# Fitting a nanobody to a death domain, swap by swap

A tyrosine sits on a helix of our target, offering a binder both an aromatic face to lean on and a hydroxyl for hydrogen bonding. Around it lie lysines, a valine, a leucine and a polar loop. The target is a death domain-containing protein from the sponge Amphimedon queenslandica, and the binder is a 112-residue nanobody.

Target sequence, possibly one domain of the protein: MADVMIGHAYCNLSINIRDLDDVFEELMSIDYSQWKTLGVLLGLFYHTLGAIDENCRGNVKKCLMECMAAWLQSEDKVREKGGPSWSSLAIALEKIGANDIASNIRTKYCRP

Starting nanobody: EVQLVESGGGLVQAGGSLRLSCVASGISSPLDLVAWYRQPPGNERDWVATIEGSNTYYADSVKGRFTVSRDNAKNTLYLQMNSLEPEDTATYYCWDIMRDIWGQGTLVTVSS

The predicted pose of the binder on its target:
Amino acid sequence: MADVMIGHAYCNLSINIRDLDDVFEELMSIDYSQWKTLGVLLGLFYHTLGAIDENCRGNVKKCLMECMAAWLQSEDKVREKGGPSWSSLAIALEKIGANDIASNIRTKYCRP
Amino acid sequence: EVQLVESGGGLVQAGGSLRLSCVASGISSPLDLVAWYRQPPGNERDWVATIEGSNTYYADSVKGRFTVSRDNAKNTLYLQMNSLEPEDTATYYCWDIMRDIWGQGTLVTVSS
């Protein structure tokens, strides 16, 4: 397989709750107030995000962490949106305009 | 079919104000999670502000100068832009995040 295909394969590998610390570390420079938009794009239901919001109200950093945990556990329609992978996260980040973060993720996890 | 149409853009002097509108048509329920984005000439689309229910969130670059609001009777969102600077020059878009629908944009040009 070509190097591009190998990098593509790593990008698409399913990640899970054990990857939460790595996921959160990659998102440390995001505007945390965008956590709910990110959750919607990743396939979480609006009512799931509302429950997270109520639990973490006033602490957007905690909201982002709980949102990413729900995503990594494939809650709601996460599977229909591509499932938890570095590629799926990068695509969602690009859509909200967090392009520097998405590019770093692609460089670190999606290339040999 | 749902459509979003932005209006209110134009040429304004630095320090001036503009009010942008985003009118939704074809919706069967209120706009609930909506954002304003902007794309400066030759650049990527940047987040400006989000309105979610009664909550509002702003990018650091516009805090204190821009205000989002909603008129549910008219299915319209507004972006009030005060103390405009040349770096605010961009095409402004509204985005219905839940429906994943963008408007066509309205151009704002701020001259020195």
């Amino acid at each position: 397989m070509a190097d591009v295909m190998i990098g593509h394969a790593y990008c698409n590998l399913s990640i899970n709750i054990r990857d939460l610390d790595d996921v959160f570390e990659e998102l440390m420079s995001i505007d945390y107030s965008q956590w709910k938009t990110l959750g919607v794009l990743l396939g979480l239901f609006y009512h799931t995000l509302g429950a997270i919001d109520e639990n973490c109200r006033g602490n957007v950093k905690k909201c982002l962490m709980e949102c990413m945990a729900a995503w990594l556990q494939s809650e709601d329609k996460v599977r229909e949106k591509g499932g938890p992978s570095w590629s799926s996260l990068a695509i969602a980040l690009e859509k909200i305009g967090a392009n520097d973060i998405a590019s770093n993720i692609r460089t670190k996890y999606c290339r040999p | 079919e749902v459509q979003l149409v932005e209006s209110g853009g134009g040429l304004v002097q630095a320090g001036g104000s503009l009010r942008l509108s985003c009118v939704a048509s074809g919706i069967s329920s209120p706009l609930d999670l909506v954002a304003w984005y902007r794309q400066p000439p030759g650049n990527e689309r940047d987040w400006v502000a989000t309105i979610e229910g009664s909550n509002t969130y702003y990018a650091d670059s516009v805090k204190g100068r821009f205000t989002v609001s909603r008129d549910n009777a008219k299915n319209t969102l507004y972006l009030q832009m005060n103390s405009l600077e040349p770096e605010d020059t961009a095409t402004y878009y509204c985005w219905d995040i839940m429906r994943d629908i963008w408007g066509q944009g309205t151009l704002v040009t701020v001259s020195s």

Numbering runs sequentially along each chain, without an antibody scheme. Every structure and every change in binding here is predicted, not measured.

At the start, the binder's three variable loops, CDR1 to CDR3, meet that tyrosine, Tyr46, and its surroundings, while framework residues reach the target's Gln34 and Ile96. All swaps are in the binder, and each variant is compared with the working design, the best one so far.

## 1. Position 98 in CDR3

How would you describe the impact of p.Met98Glu on binding?

Result: Strongly negative, the prediction says.

The binder's Met98 rests against the target's Val40 and Tyr46. With glutamate, no reliable binding pose emerges. A carboxylate is costly to strip of water, and this greasy surface probably offers little in return.

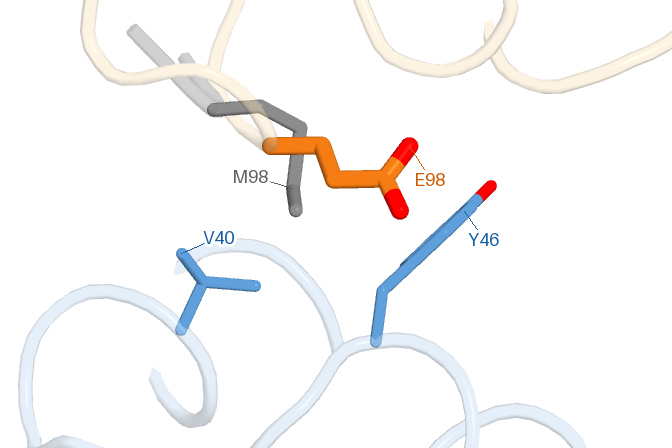
The p.Met98Glu swap beside target Val40 and Tyr46, with the old side chain gray, the new one orange and target residues blue. These views use one predicted model apiece and draw its polar contacts as dashes; the text counts only contacts that most of the models share.

## 2. Position 57 in CDR2

What consequence does p.Tyr57Arg have for binding?

Result: Predicted binding becomes much weaker.

The binder's Tyr57 leans on Ser33 in the target's loop. The arginine variant cannot be placed with confidence, so there are no new contacts to read. A long, positively charged side chain may suit this spot poorly.

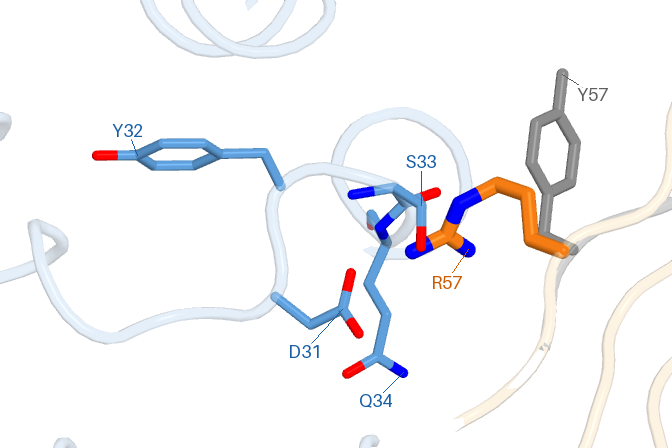
The p.Tyr57Arg variant laid onto the earlier pose, near target Asp31, Tyr32, Ser33 and Gln34.

## 3. Positions 33, 58 and 97

Is the variant with p.Leu33Arg, p.Tyr58Ile and p.Ile97Leu a stronger binder than the working design?

Result: No, it is predicted to be far weaker.

Beforehand, Leu33 in CDR1 touches the target's Tyr46, Tyr58 in CDR2 grazes its Asp31, and Ile97 in CDR3 sits on its Thr37 and Val40. Afterward, the pose is uncertain, and no single swap can be blamed.

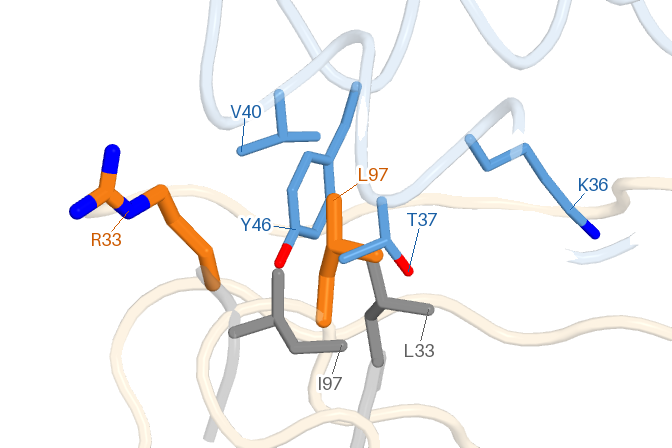
The p.Ile97Leu and p.Leu33Arg swaps with target Lys36, Thr37, Val40 and Tyr46.

## 4. Positions 52, 97 and 98

How would you describe the joint impact of p.Glu52Val, p.Ile97Tyr and p.Met98Phe?

Result: Very negative, most likely, with no dependable pose predicted.

Glu52 in CDR2 forms a salt bridge with the target's Lys36 and a hydrogen bond with its Tyr46. Valine can make neither. Meanwhile, two rings replace the side chains covering the target's Val40. Lost bonds, crowding or both could be responsible.

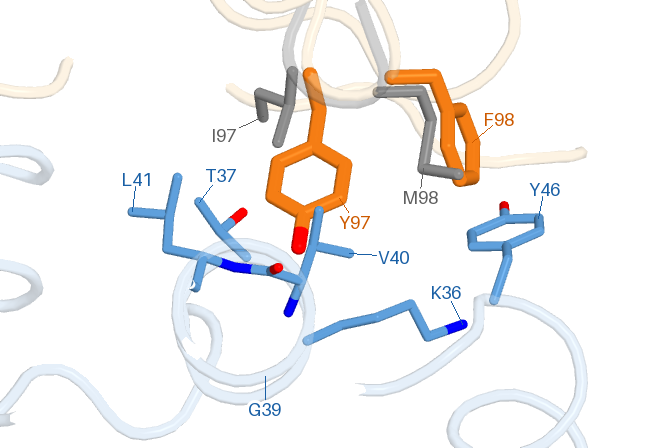
The p.Ile97Tyr and p.Met98Phe swaps laid onto the earlier pose, near target Thr37, Val40, Leu41 and Tyr46.

## 5. Position 57 in CDR2

What does p.Tyr57Asn do to binding?

Result: Binding is predicted to become stronger.

Asparagine packs against the target's Ser33 just as tyrosine does, so the contacts alone don't explain the gain. Set beside the arginine variant, it suggests that this polar loop prefers a compact, neutral neighbor. Asn57 joins the working design.

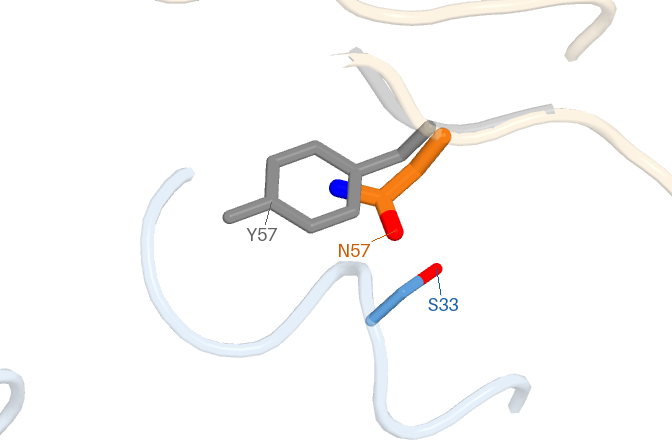
The p.Tyr57Asn swap next to target Ser33.

## 6. Position 58 in CDR2

Is the p.Tyr58Lys variant a stronger binder than the working design?

Result: No, it is predicted to be about equivalent.

The binder's Tyr58 only brushes the target's Asp31, and lysine finds no lasting partner. An opposite charge nearby doesn't guarantee a salt bridge. Tyr58 stays.

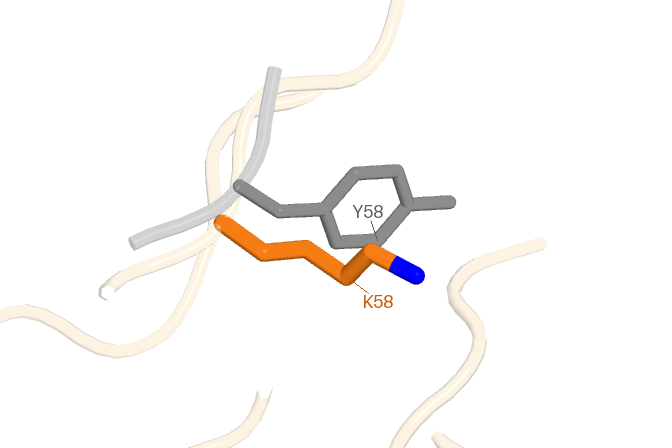
The p.Tyr58Lys swap, with no target residue close enough to draw.

## 7. Position 100 in CDR3

How would you describe the impact of p.Asp100Gln?

Result: Sharply negative for predicted binding.

The binder's Asp100 forms a salt bridge with the target's Lys95. Glutamine is polar but uncharged, and the variant has no convincing pose. That charge pair may help hold the nanobody in place.

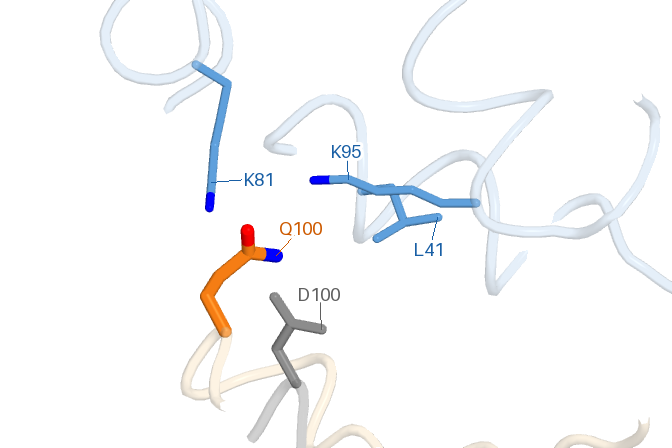
The p.Asp100Gln swap with target Leu41, Lys81 and Lys95.

## 8. Position 32 in CDR1

What consequence does p.Asp32Met have for binding?

Result: Predicted binding becomes stronger.

In the working design, Asp32 both packs against the target's Tyr46 and hydrogen bonds to it. Methionine keeps only the packing. A nonpolar neighbor for the ring seems to be worth more here than a hydrogen bond from a charged group. Met32 is carried forward alongside Asn57.

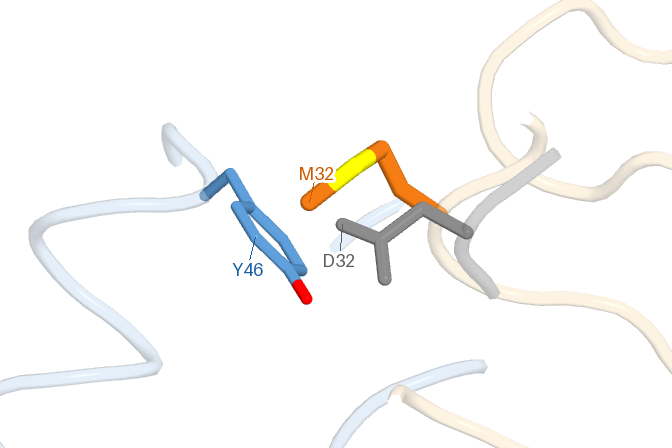
The p.Asp32Met swap beside target Tyr46.

## 9. Position 100 in CDR3

Does p.Asp100Arg make a stronger binder than the working design?

Result: No, a weaker one, by prediction.

The salt bridge to the target's Lys95 goes, and a positive charge arrives near its Lys81. Arginine does hydrogen bond to the backbone of the target's Val40 and pack on its Leu41, which may explain why the loss is milder than with glutamine. Asp100 stays.

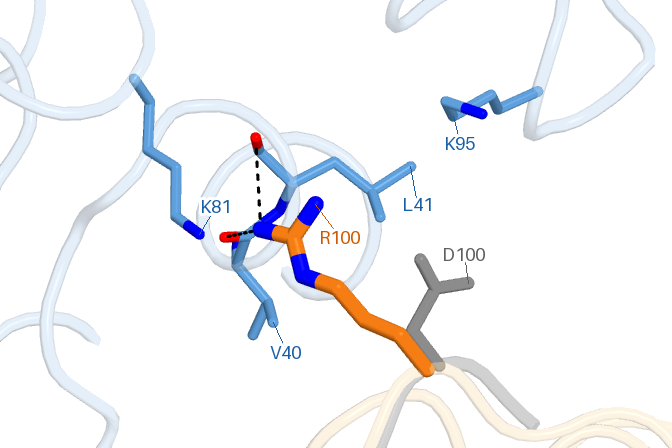
The p.Asp100Arg swap among target Val40, Leu41, Lys81 and Lys95.

## 10. Position 98 in CDR3

How would you describe the impact of p.Met98Glu, now with Met32 and Asn57 in place?

Result: Negative, according to the prediction.

This time there is a pose, though a shifted one. Glu98 keeps contact with the target's Tyr46 but loses Val40, which the binder's Leu33 picks up along with Thr37. The binder's framework Tyr37 leaves the target's Gln34 and Ile96 for the backbone of Lys95. Again, a charge seems a poor substitute for methionine.

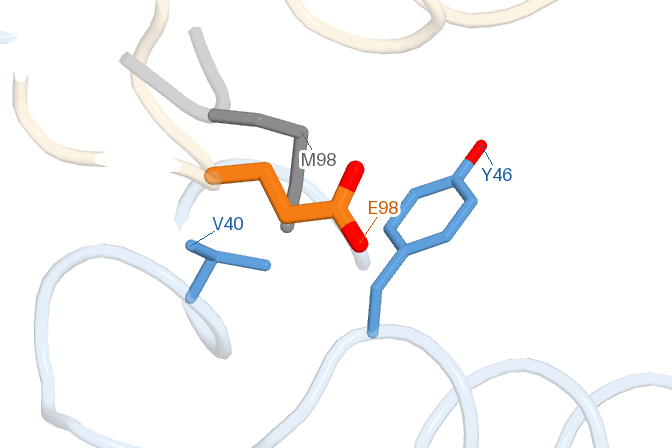
The p.Met98Glu swap with target Val40 and Tyr46.

## 11. Position 55 in CDR2

What does p.Asn55Arg do to binding?

Result: Binding is expected to become weaker.

The binder's Asn55 has no regular contact with the target. Arginine gains a salt bridge to the target's Asp53 but also approaches its positive Lys36. That repulsion may outweigh the new bridge, even though the binder's Asp60 no longer sits near the target's like-charged Asp31.

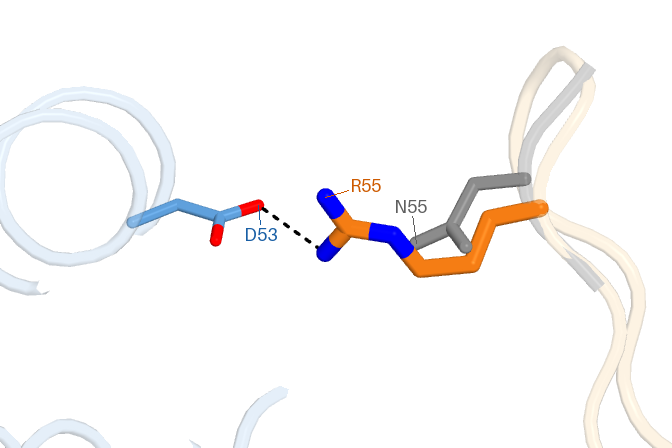
The p.Asn55Arg swap near target Asp53.

## 12. Positions 33, 52 and 98

Is the variant with p.Leu33Phe, p.Glu52Asp and p.Met98Glu a stronger binder than the working design?

Result: No, much weaker in the prediction.

Phe33 presses on the target's Lys36, Thr37, Val40 and Tyr46, where leucine only skims the first three. Asp52 preserves the salt bridge and hydrogen bond of Glu52. However, Glu98 hardly reaches the target's Val40, and both it and Met32 lose Tyr46. The framework also gives up a hydrogen bond to the target's Ile96 backbone and packing on its Gln34. Glu98 is unfavorable alone, but the blame here can't be divided.

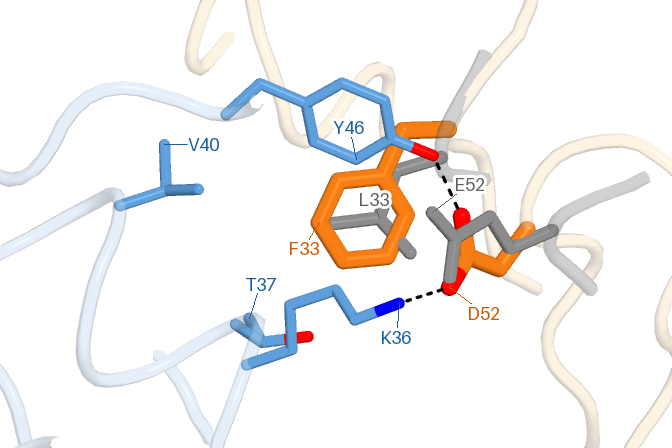
The p.Glu52Asp and p.Leu33Phe swaps with target Lys36, Thr37, Val40 and Tyr46.

## 13. Position 100 in CDR3

How would you describe the impact of p.Asp100Asn?

Result: Heavily negative, as modelled.

Asparagine has nearly the shape of aspartate without the charge. The salt bridge to the target's Lys95 disappears, and no stable contact replaces it. Together with glutamine and arginine, this points to the negative charge as the feature that matters.

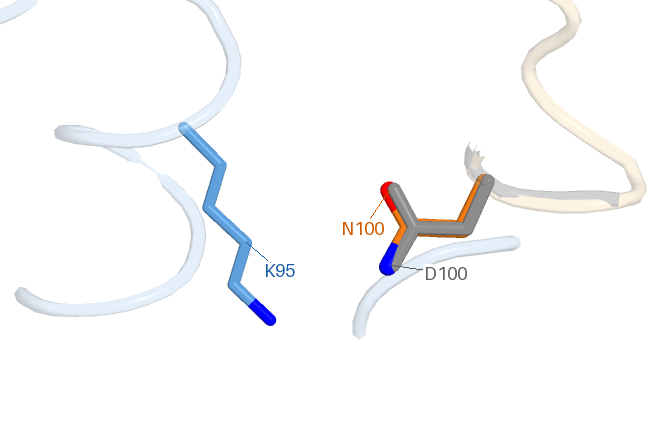
The p.Asp100Asn swap near target Lys95.

## 14. Position 95 in CDR3

What consequence does p.Trp95Glu have for binding?

Result: Computed binding becomes far weaker.

The binder's Trp95 spreads across the target's Thr37, Leu41, Lys95 and Ile96. With glutamate, no trustworthy pose is found. Placing a charge against this largely nonpolar patch is a plausible cause, though the swap also removes the ring.

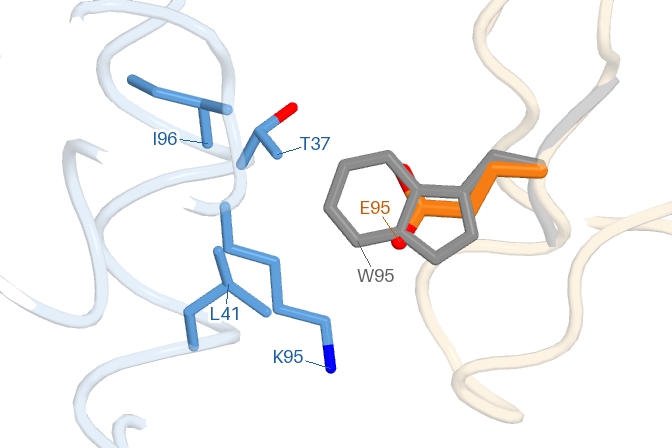
The p.Trp95Glu variant laid onto the earlier pose, by target Thr37, Leu41, Lys95 and Ile96.

## 15. Positions 32, 57 and 95

Is the variant with p.Met32Ile, p.Asn57His and p.Trp95Met a stronger binder than the working design?

Result: Yes, it is predicted to be stronger.

Ile32 keeps the packing on the target's Tyr46, and His57 touches its Gln34 as well as Ser33. Met95 makes no consistent target contact, so the tryptophan ring is dispensable in this combination.

The pose shifts too. The binder's Leu33 settles on the target's Thr37 and Val40, while the binder's Tyr37 trades the target's Gln34 and Ile96 for a hydrogen bond to the Lys95 backbone. Variant 10 shows the same exchange with a worse outcome, so that alone doesn't explain the gain. No swap can be credited individually, and all three enter the working design.

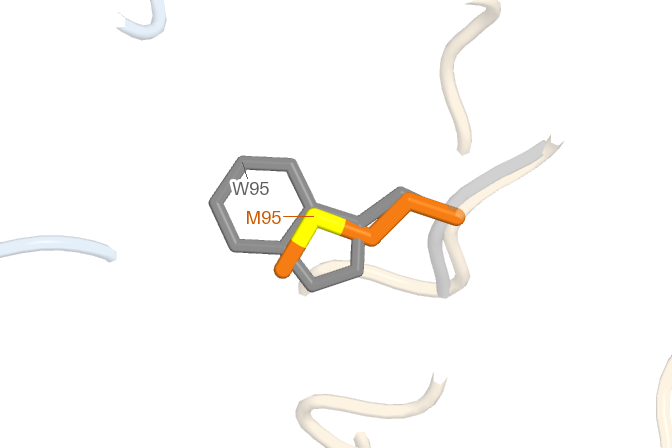
The p.Trp95Met swap, with the old binder laid onto the new pose and no target residue close enough to draw.

## 16. Position 52 in CDR2

How would you describe the impact of p.Glu52Lys?

Result: Severely negative, the prediction indicates.

The binder's Glu52 packs against the target's Lys36 and Tyr46, forming a salt bridge with one and a hydrogen bond with the other. The lysine variant yields no credible pose, presumably because attraction to Lys36 turns into repulsion.

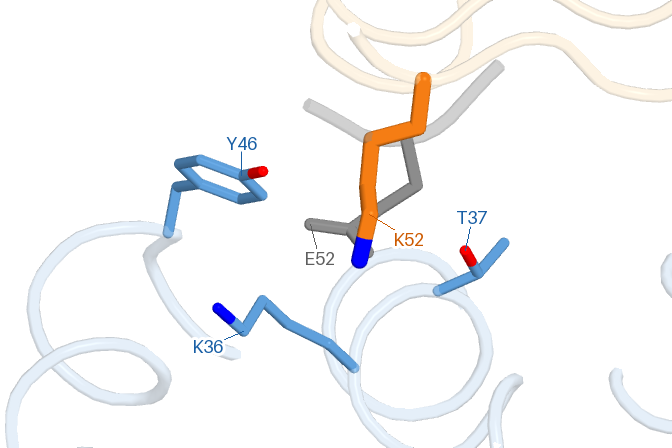
The p.Glu52Lys swap with target Lys36, Thr37 and Tyr46.

## 17. Position 33 in CDR1

What does p.Leu33Tyr do to binding?

Result: Predicted binding becomes much weaker.

Tyrosine keeps leucine's packing on the target's Thr37 and Val40, reaches its Tyr46, and hydrogen bonds to both the side chain and backbone of Thr37. Yet the binder's Glu52 stops packing on the target's Lys36. The contacts don't fully explain so large a drop, though the ring may crowd its neighbors. Leu33 stays.

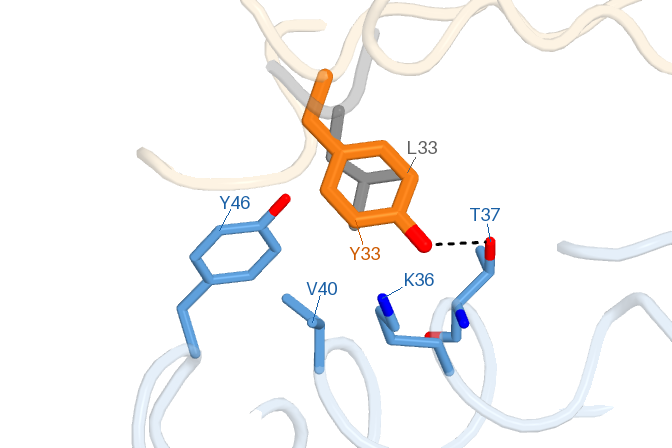
The p.Leu33Tyr swap among target Lys36, Thr37, Val40 and Tyr46.

## 18. Position 53 in CDR2

Is the p.Gly53Asp variant a stronger binder than the working design?

Result: No, the two are predicted to be roughly equal.

The binder's Gly53 lies at the fringe of the target's Tyr46, and aspartate makes the same glancing contact. The added charge finds no partner, and glycine stays.

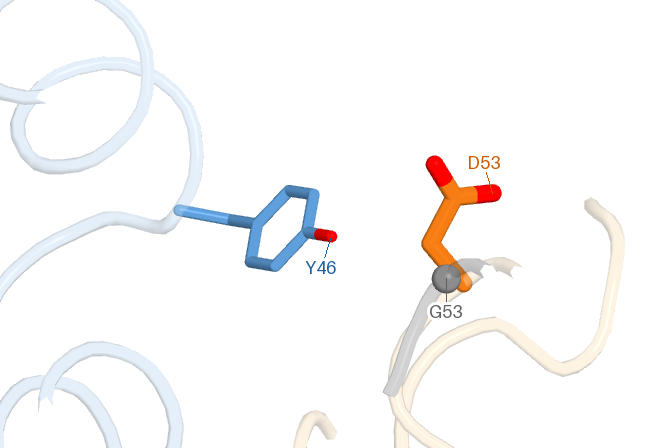
The p.Gly53Asp swap near target Tyr46.

## 19. Position 53 in CDR2

How would you describe the impact of p.Gly53Ser?

Result: Negligible, most likely, going by the prediction.

Serine also only grazes the target's Tyr46. This position appears to accept small polar side chains without profiting from them. The working design is unchanged.

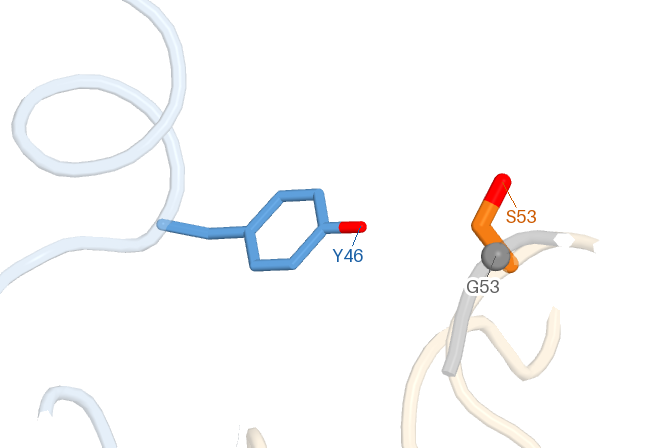
The p.Gly53Ser swap near target Tyr46.

## What this target wants

The best design is variant 15, which differs from the start by p.Asp32Ile, p.Tyr57His and p.Trp95Met. It is predicted to bind far better than the starting nanobody, with a confidently modelled interface.

Final sequence: EVQLVESGGGLVQAGGSLRLSCVASGISSPLILVAWYRQPPGNERDWVATIEGSNTHYADSVKGRFTVSRDNAKNTLYLQMNSLEPEDTATYYCMDIMRDIWGQGTLVTVSS

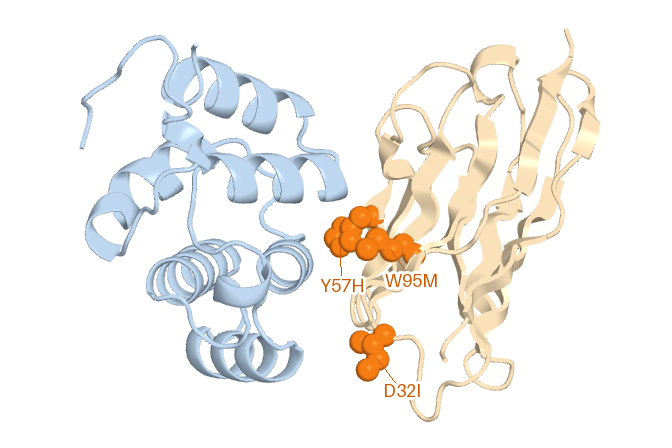
The whole final complex, with the target pale blue, the binder pale orange and side chains that differ from the start as orange spheres.

The predictions favor nonpolar side chains of moderate size over the target's Tyr46, Thr37, Val40 and Leu41. The binder's Ile32 and Met98 cover the tyrosine, while Leu33 and Ile97 cover the rest. Every variant with a larger residue at 33 fares much worse, though only tyrosine is tested alone.

They also favor two acidic anchors. The binder's Glu52 engages the target's Lys36 and Tyr46. Its Asp100 pairs with the target's Lys95 in earlier designs and Lys81 in the final one.

Beside the target's Ser33, the preference is for a compact, neutral residue at binder position 57, either asparagine or, in combination, histidine. The framework's Tyr37 and Trp47 complete the interface around the target's Lys95, while binder positions 53 and 58 tolerate the single swaps tried.

The predictions argue against glutamate at binder positions 95 and 98, arginine at 55 and 57, reversing the charge at 52, and giving up the negative charge at 100.